Nanobody variants against a SPOR domain-containing protein

The target is a SPOR domain-containing protein from Nostocales.

Target sequence: MLNRQTKTYRTVLAPWAVVRWVSPTERIVIGRFRSRSDADGHLAVLQRLTPEADLRVIVDMEQD

Starting nanobody, numbered sequentially along the chain: EVQLVESGGGLVQPGRSLTLSCAASGFTVSDYFMGWYRQAPGKQRELVAAITDTRTAYADSVKGRFTISRDNAKNSIYLQMNSLRPEDTALYYCARIKFRPSDPPTVWGQGTQVTVSS

The predicted pose of the binder on its target:
């Protein structure tokens, strides 16, 4: 079962990512988190800092 | 070479204050998103305060008690921590945060320990 995600083991350990969409097809990963709560908290601070940025929390099983 | 060096941590009683300092070298702090993170035992790093050229922001858990600031002449950022609580106990890290596509990867300091206990 563990080898089902052979691309990156670290993605399984911290599947929640805060991402910024910089265009309709381009995103950057800001950080990866073990829980949704940690990701939400991180997003909240950055959103206050940059109100105009398109920030989202996603489940991301790939390492950037 | 890029370096971030934190200082000012220590053991303090609840309700007291501390000021953390972060001296940066190899880049200009005002050109980047900078922040203070903390890591309590068994937890991930939490962003508690951040600063840009024009704005500051705080996590809800520290808002009203912590203040981030920058001194461009010393190429440093600071965290003023007031009304400290036992739950603020953590290793505190200064960071240069990747946020823009052109930013280099996030860089961390070694951390400075803050322990709040009676």
């Amino acid at each position: 079962m563990l080898n089902r995600q052979t691309k990156t083991y670290r993605t399984v350990l911290a599947p929640w990512a805060v991402v910024r969409w910089v265009s309709p097809t381009e995103r950057i990963v800001i950080g990866r988190f073990r829980s949704r709560s940690d990701a939400d908290g991180h997003l909240a601070v950055l959103q206050r800092l940059t109100p105009e940025a398109d920030l989202r929390v996603i489940v991301d099983m790939e390492q950037d | 070479e890029v370096q971030l060096v934190e200082s000012g941590g220590g053991l303090v009683q609840p309700g007291r204050s501390l000021t953390l300092s972060c001296a940066a070298s190899g880049f200009t702090v005002s050109d980047y998103f900078m922040g203070w993170y903390r890591q309590a035992p068994g937890k991930q790093r939490e962003l508690v305060a951040a600063i840009t050229d024009t704005r500051t922001a705080y996590a809800d858990s520290v808002k009203g008690r912590f203040t981030i600031s920058r001194d461009n002449a010393k190429n440093s950022i600071y965290l003023q921590m007031n009304s400290l609580r036992p739950e603020d106990t953590a290793l505190y890290y200064c960071a240069r945060i990747k946020f823009r596509p052109s930013d280099p990867p996030t860089v961390w300091g070694q951390g400075t320990q803050v322990t709040v206990s009676s």

All structures and binding outcomes described here are computational estimates, and none has been measured.

What does A57G do to the starting nanobody, whose A57 in CDR2 rests against target residues V45, R48 and L49? Predicted binding is reduced. Glycine only grazes those residues, which suggests that the alanine methyl fills a useful space against the target helix. Elsewhere, binder F99 loses its backbone hydrogen bond to target R20, although binder Y37 gains one to target H42. The starting sequence remains the working design.

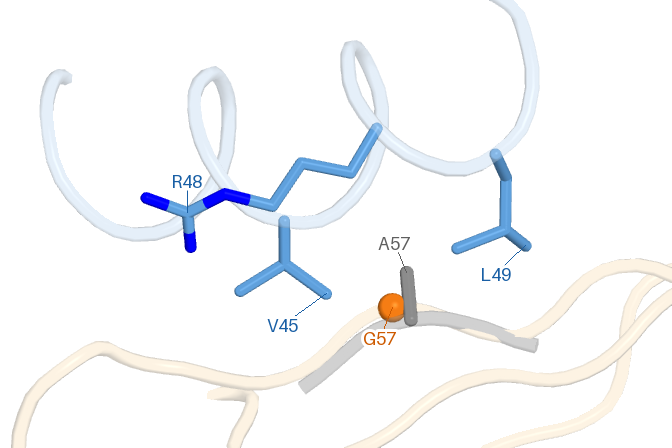
A57G beside target V45, R48 and L49, with the old side chain in gray, the new one in orange and target residues in blue. Each close-up shows one of several predicted models, with close polar atoms joined by dashes; the text follows the consensus of the predictions, so the two can differ.

How does T52K/R100A fare, given that T52 in CDR2 lies against target L49 and R100 in CDR3 brushes target R20 and I28? This design is predicted to bind more tightly and becomes the working design. K52 only skims L49, while A100 keeps the faint contacts of the arginine. The contacts do not explain the gain, and neither edit can be credited alone.

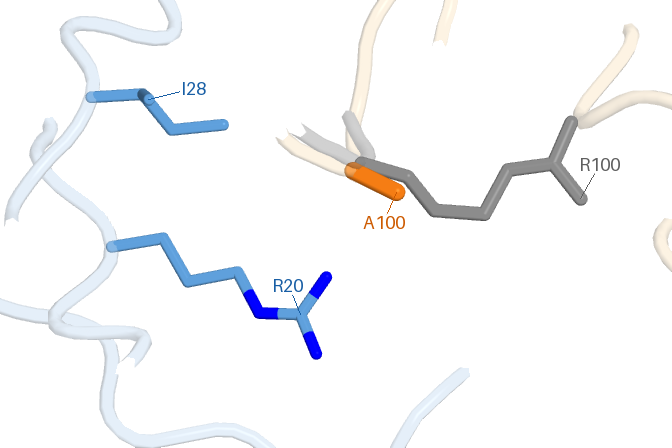
R100A with target R20 and I28.

What follows from K52L/F99A? Binder K52 skims target L49, while F99 in CDR3 nestles among target R20, I30, L46, T50, A53 and L55. The design is far less likely to bind, by the model, and is set aside. No reliable bound arrangement emerges. The likeliest cause is removal of the aromatic ring from a largely hydrophobic pocket, though K52L may contribute.

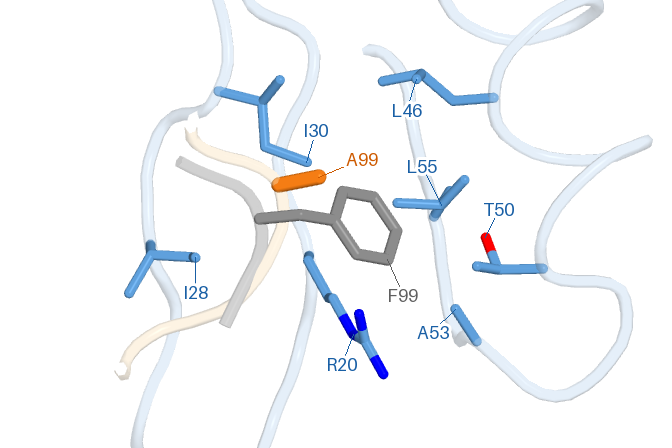
F99A among target R20, I30, L46, T50, A53 and L55.

What happens with F33V, which shrinks a CDR1 side chain lying against target L49 and T50? Predicted binding is improved, and the edit joins the working design. V33 makes only light contact with target L46 and L49, but binder K52 now settles against T50. The smaller residue may leave its neighbours more room to fit the helix.

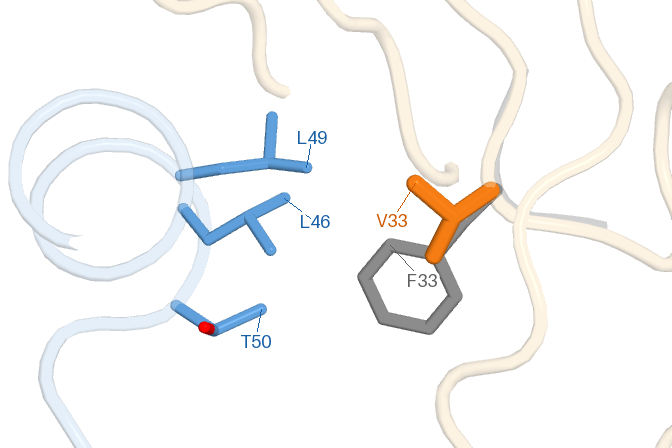
F33V beside target L46, L49 and T50.

What is the effect of P101D, at a CDR3 proline that sits on target strand residues V22 and I28? The design is predicted to bind much more weakly, so proline stays. Aspartate keeps the I28 contact, loses V22 and brings a negative charge close to target E26. Charge repulsion and the loss of a nonpolar contact probably both count against it.

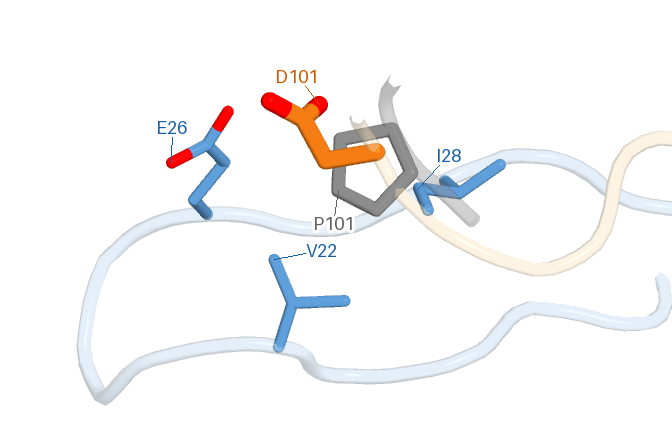
P101D with target V22, E26 and I28.

How does A59Y compare, replacing a CDR2 alanine that just reaches target V45 and R48? It gives a poorer predicted binder and is not kept. The tyrosine lies against target G41 and V45, so added contact does not by itself help. The ring may be awkward to accommodate, though the contacts show no clear cause.

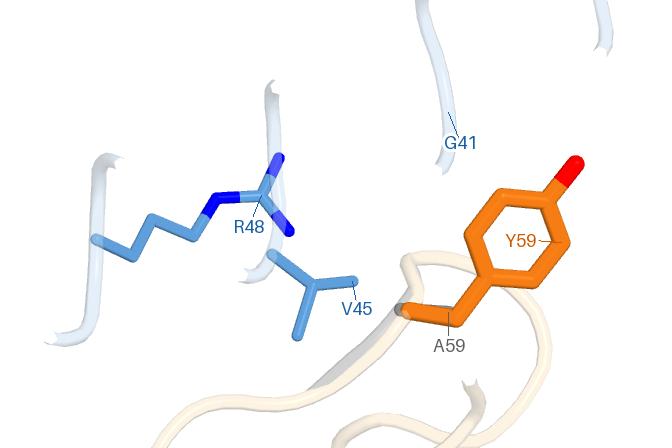
A59Y beside target G41, V45 and R48.

What does T56Q/F99N do, where binder T56 grazes target L49 and F99 fills the pocket around target I30, L46 and L55? Predicted binding is sharply reduced, and neither edit is kept. Q56 still grazes L49. N99 retains the backbone hydrogen bond to target R20 but loses the ring's contacts throughout the pocket, suggesting that this bond cannot stand in for hydrophobic filling.

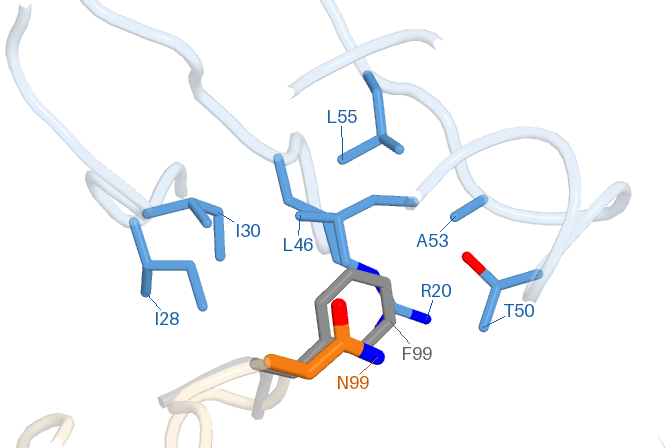
F99N among target R20, I30, L46, T50, A53 and L55.

What comes of A57L, which enlarges the binder alanine facing target V45, R48 and L49? By the model, this design is much less likely to bind, and alanine stays. The nanobody cannot be placed on the target with confidence. Since glycine also loses ground here, the space seems to suit a methyl group and to be too tight for leucine.

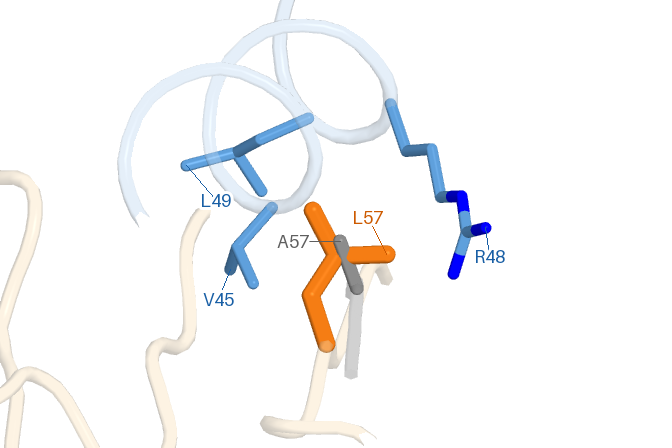
A57L with target V45, R48 and L49.

How does V33G/A100Y fare, when binder V33 lightly touches target L46 and L49, and A100 brushes target R20 and I28? The pair is predicted to diminish binding greatly and is dropped. G33 has no lasting target contact. Y100 leans on R20, while binder F99 loses target R20, I30 and A53 and meets L49 instead. The tyrosine may displace its neighbour from the pocket, although the glycine could also loosen the fit.

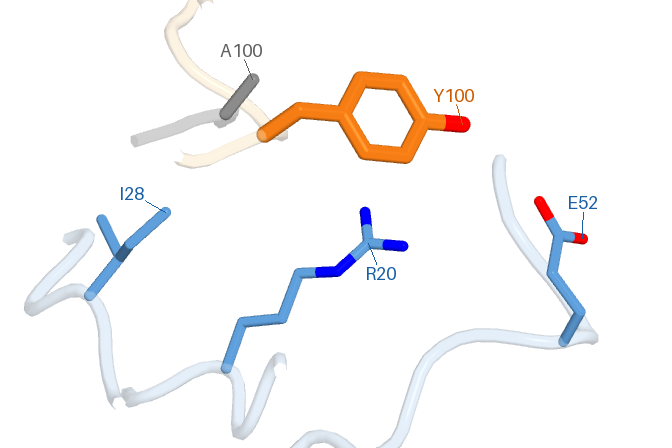
A100Y beside target R20, I28 and E52.

What happens with K98E/F99E, at a CDR3 lysine that skims target V29 and I30 and at the pocket phenylalanine beside it? This is a far poorer predicted binder, and the working design stands. E98 makes only faint contacts. E99 forms a salt bridge with target R20 and a hydrogen bond to target T50, but gives up I30, L46, A53 and L55. The new polar bonds apparently do not repay the lost hydrophobic contact, though the charge reversal at 98 may share the blame.

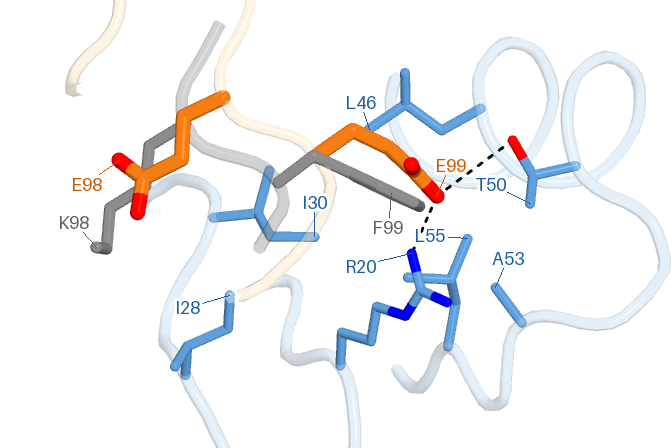
K98E/F99E with target R20, I28, I30, L46, T50, A53 and L55.

What does K52I/A100S change, with binder K52 lying along target L49 and T50, and A100 just reaching target R20 and I28? Predicted binding is essentially unchanged, so the working design keeps K52 and A100. Isoleucine holds L49 without T50, and serine makes the same light contacts as alanine. Lysine therefore seems dispensable at 52, and position 100 appears to accept another small residue.

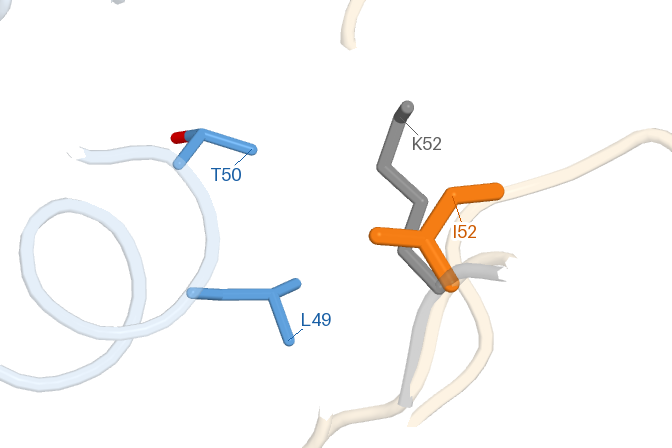
K52I beside target L49 and T50.

What is the result of A50F/P101M, where A50 in CDR2 meets target L49 and P101 sits on target V22 and I28? The design is predicted to bind far more weakly and is discarded. M101 keeps both contacts, and F50 spreads over target H42, V45, L46 and L49. However, binder Y37, L47 and K52 lose their close fit against target H42, L46 and T50, respectively. The ring may crowd these neighbours off the helix, and losing proline may also relax CDR3.

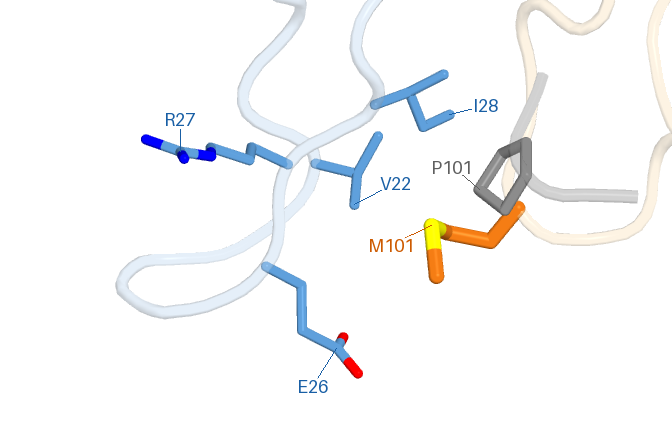
P101M with target V22, E26, R27 and I28.

How does R55Y/F99Q turn out? Binder R55 in CDR2 hydrogen-bonds to the backbone of target L49 and forms a salt bridge with target E52, while F99 occupies the hydrophobic pocket. Predicted binding is reduced, and the edits are not carried forward. The nanobody docks differently, with Y55 against target R10, V12 and M61, and Q99 bonded to the backbone of target V59. Losing both sets of contacts probably releases the original site, so this result says little about how either new residue would fit there.

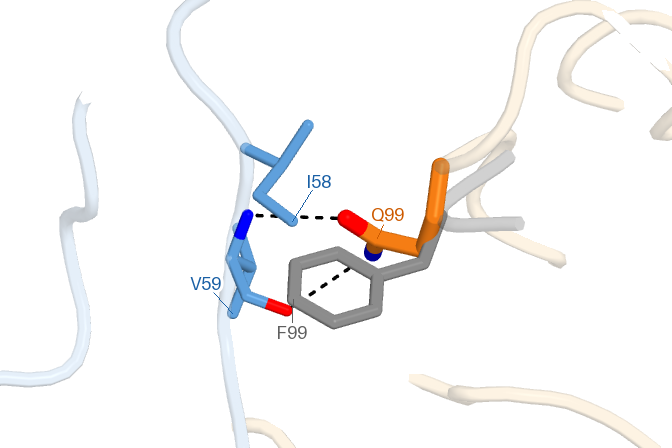
F99Q near target I58 and V59, with the old binder laid onto the new pose.

What about I51V/A59S in CDR2, where I51 grazes target L49 and A59 grazes target V45 and R48? Predicted binding stays about level, and the working design is retained. Both new residues keep the same slight contacts, and binder V33 fits more closely against L49. These peripheral positions seem to tolerate modest changes in size.

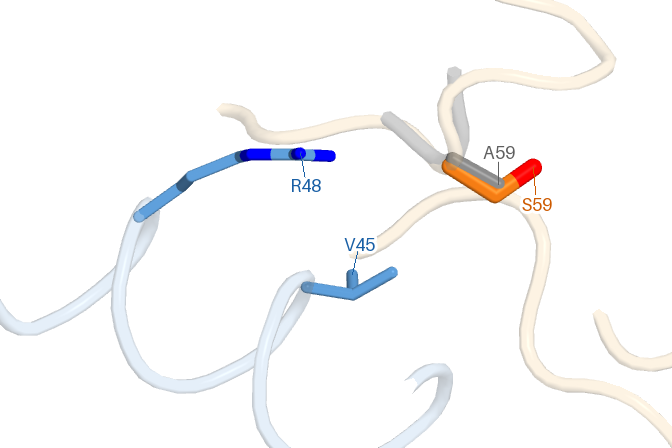
A59S beside target V45 and R48.

What does Y58F/P104G do, given that binder Y58 hydrogen-bonds through its backbone to target R48 and P104 in CDR3 has no lasting target contact? The pair is predicted to boost binding and enters the working design. F58 keeps the backbone bond, which needs no side-chain hydroxyl, and G104 likewise makes no steady contact. The contacts leave the gain unexplained. An effect on loop shape is possible, but the two edits cannot be separated.

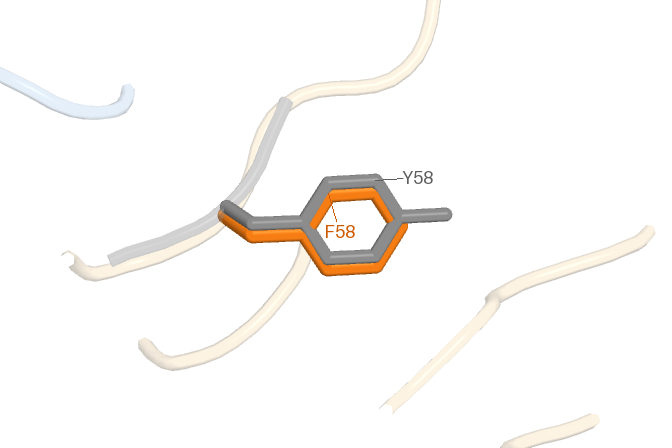
Y58F, with no target residue close enough to be drawn.

How does T56S compare, trimming a CDR2 threonine that only brushes target L49? Predicted binding is about the same, and threonine stays. Serine makes the same marginal contact, so the threonine methyl probably contributes little.

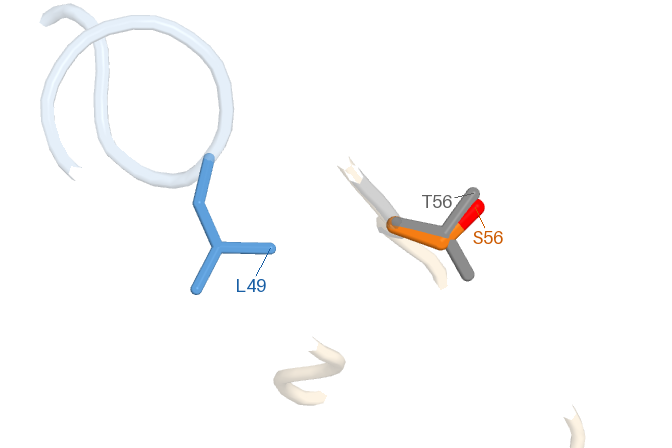
T56S beside target L49.

What comes of A57T/I97L, where binder A57 rests against target V45, R48 and L49, and I97 in CDR3 has no steady partner on the target? The design is predicted to bind more weakly and is not adopted. T57 gains a hydrogen bond to the backbone of V45 but loses its fit against R48, while L97 just reaches target L46. A branched side chain may be too large at 57, in keeping with the leucine result there, though I97L could also matter.

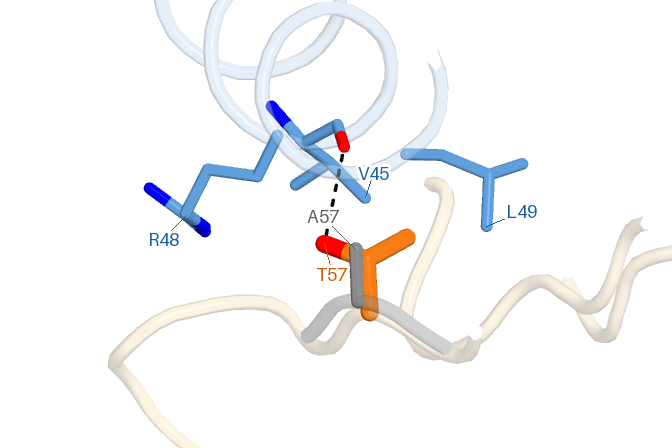
A57T with target V45, R48 and L49.

The best design overall carries F33V/T52K/Y58F/R100A/P104G. It is predicted to bind far more tightly than the start, and its interface is modelled with confidence.

Its sequence is: EVQLVESGGGLVQPGRSLTLSCAASGFTVSDYVMGWYRQAPGKQRELVAAIKDTRTAFADSVKGRFTISRDNAKNSIYLQMNSLRPEDTALYYCARIKFAPSDGPTVWGQGTQVTVSS

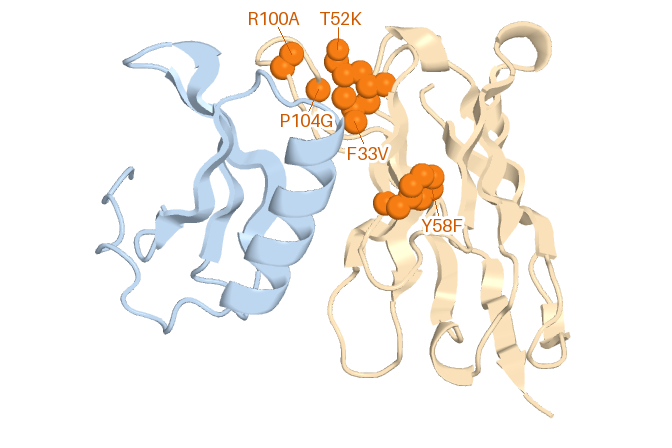
The whole final complex, with the target in pale blue, the binder in pale orange and side chains that differ from the start as orange spheres.

Against this target, the predictions favor a large hydrophobic side chain at binder position 99, where phenylalanine fills the pocket formed by target R20, I30, L46, T50, A53 and L55. Every design with a small, polar or charged replacement is a poorer predicted binder, although each also carries a second edit. Nearby, they favor a small residue at 100 and proline at 101, against target V22 and I28.

Along the target helix, the predictions favor a close fit from small side chains: alanine at binder 57, probably alanine at 50, alanine or serine at 59, and valine over phenylalanine at 33. In the best design, binder K52 lies along target L49 and T50, R55 pairs with target E52, and both D60 and the backbone of F58 hold target R48. The framework contributes too, with Y37 on target H42, L47 on target H42, V45 and L46, and Q44 on target F33 and R34, though no edit tests these positions.

The predictions argue against a negative charge near target E26, glycine at binder 57, and bulk at 57 or 59, and probably also at 50 or 100. They favor preserving the filled pocket and the snug fit along the helix over adding contacts or polar bonds that disturb either.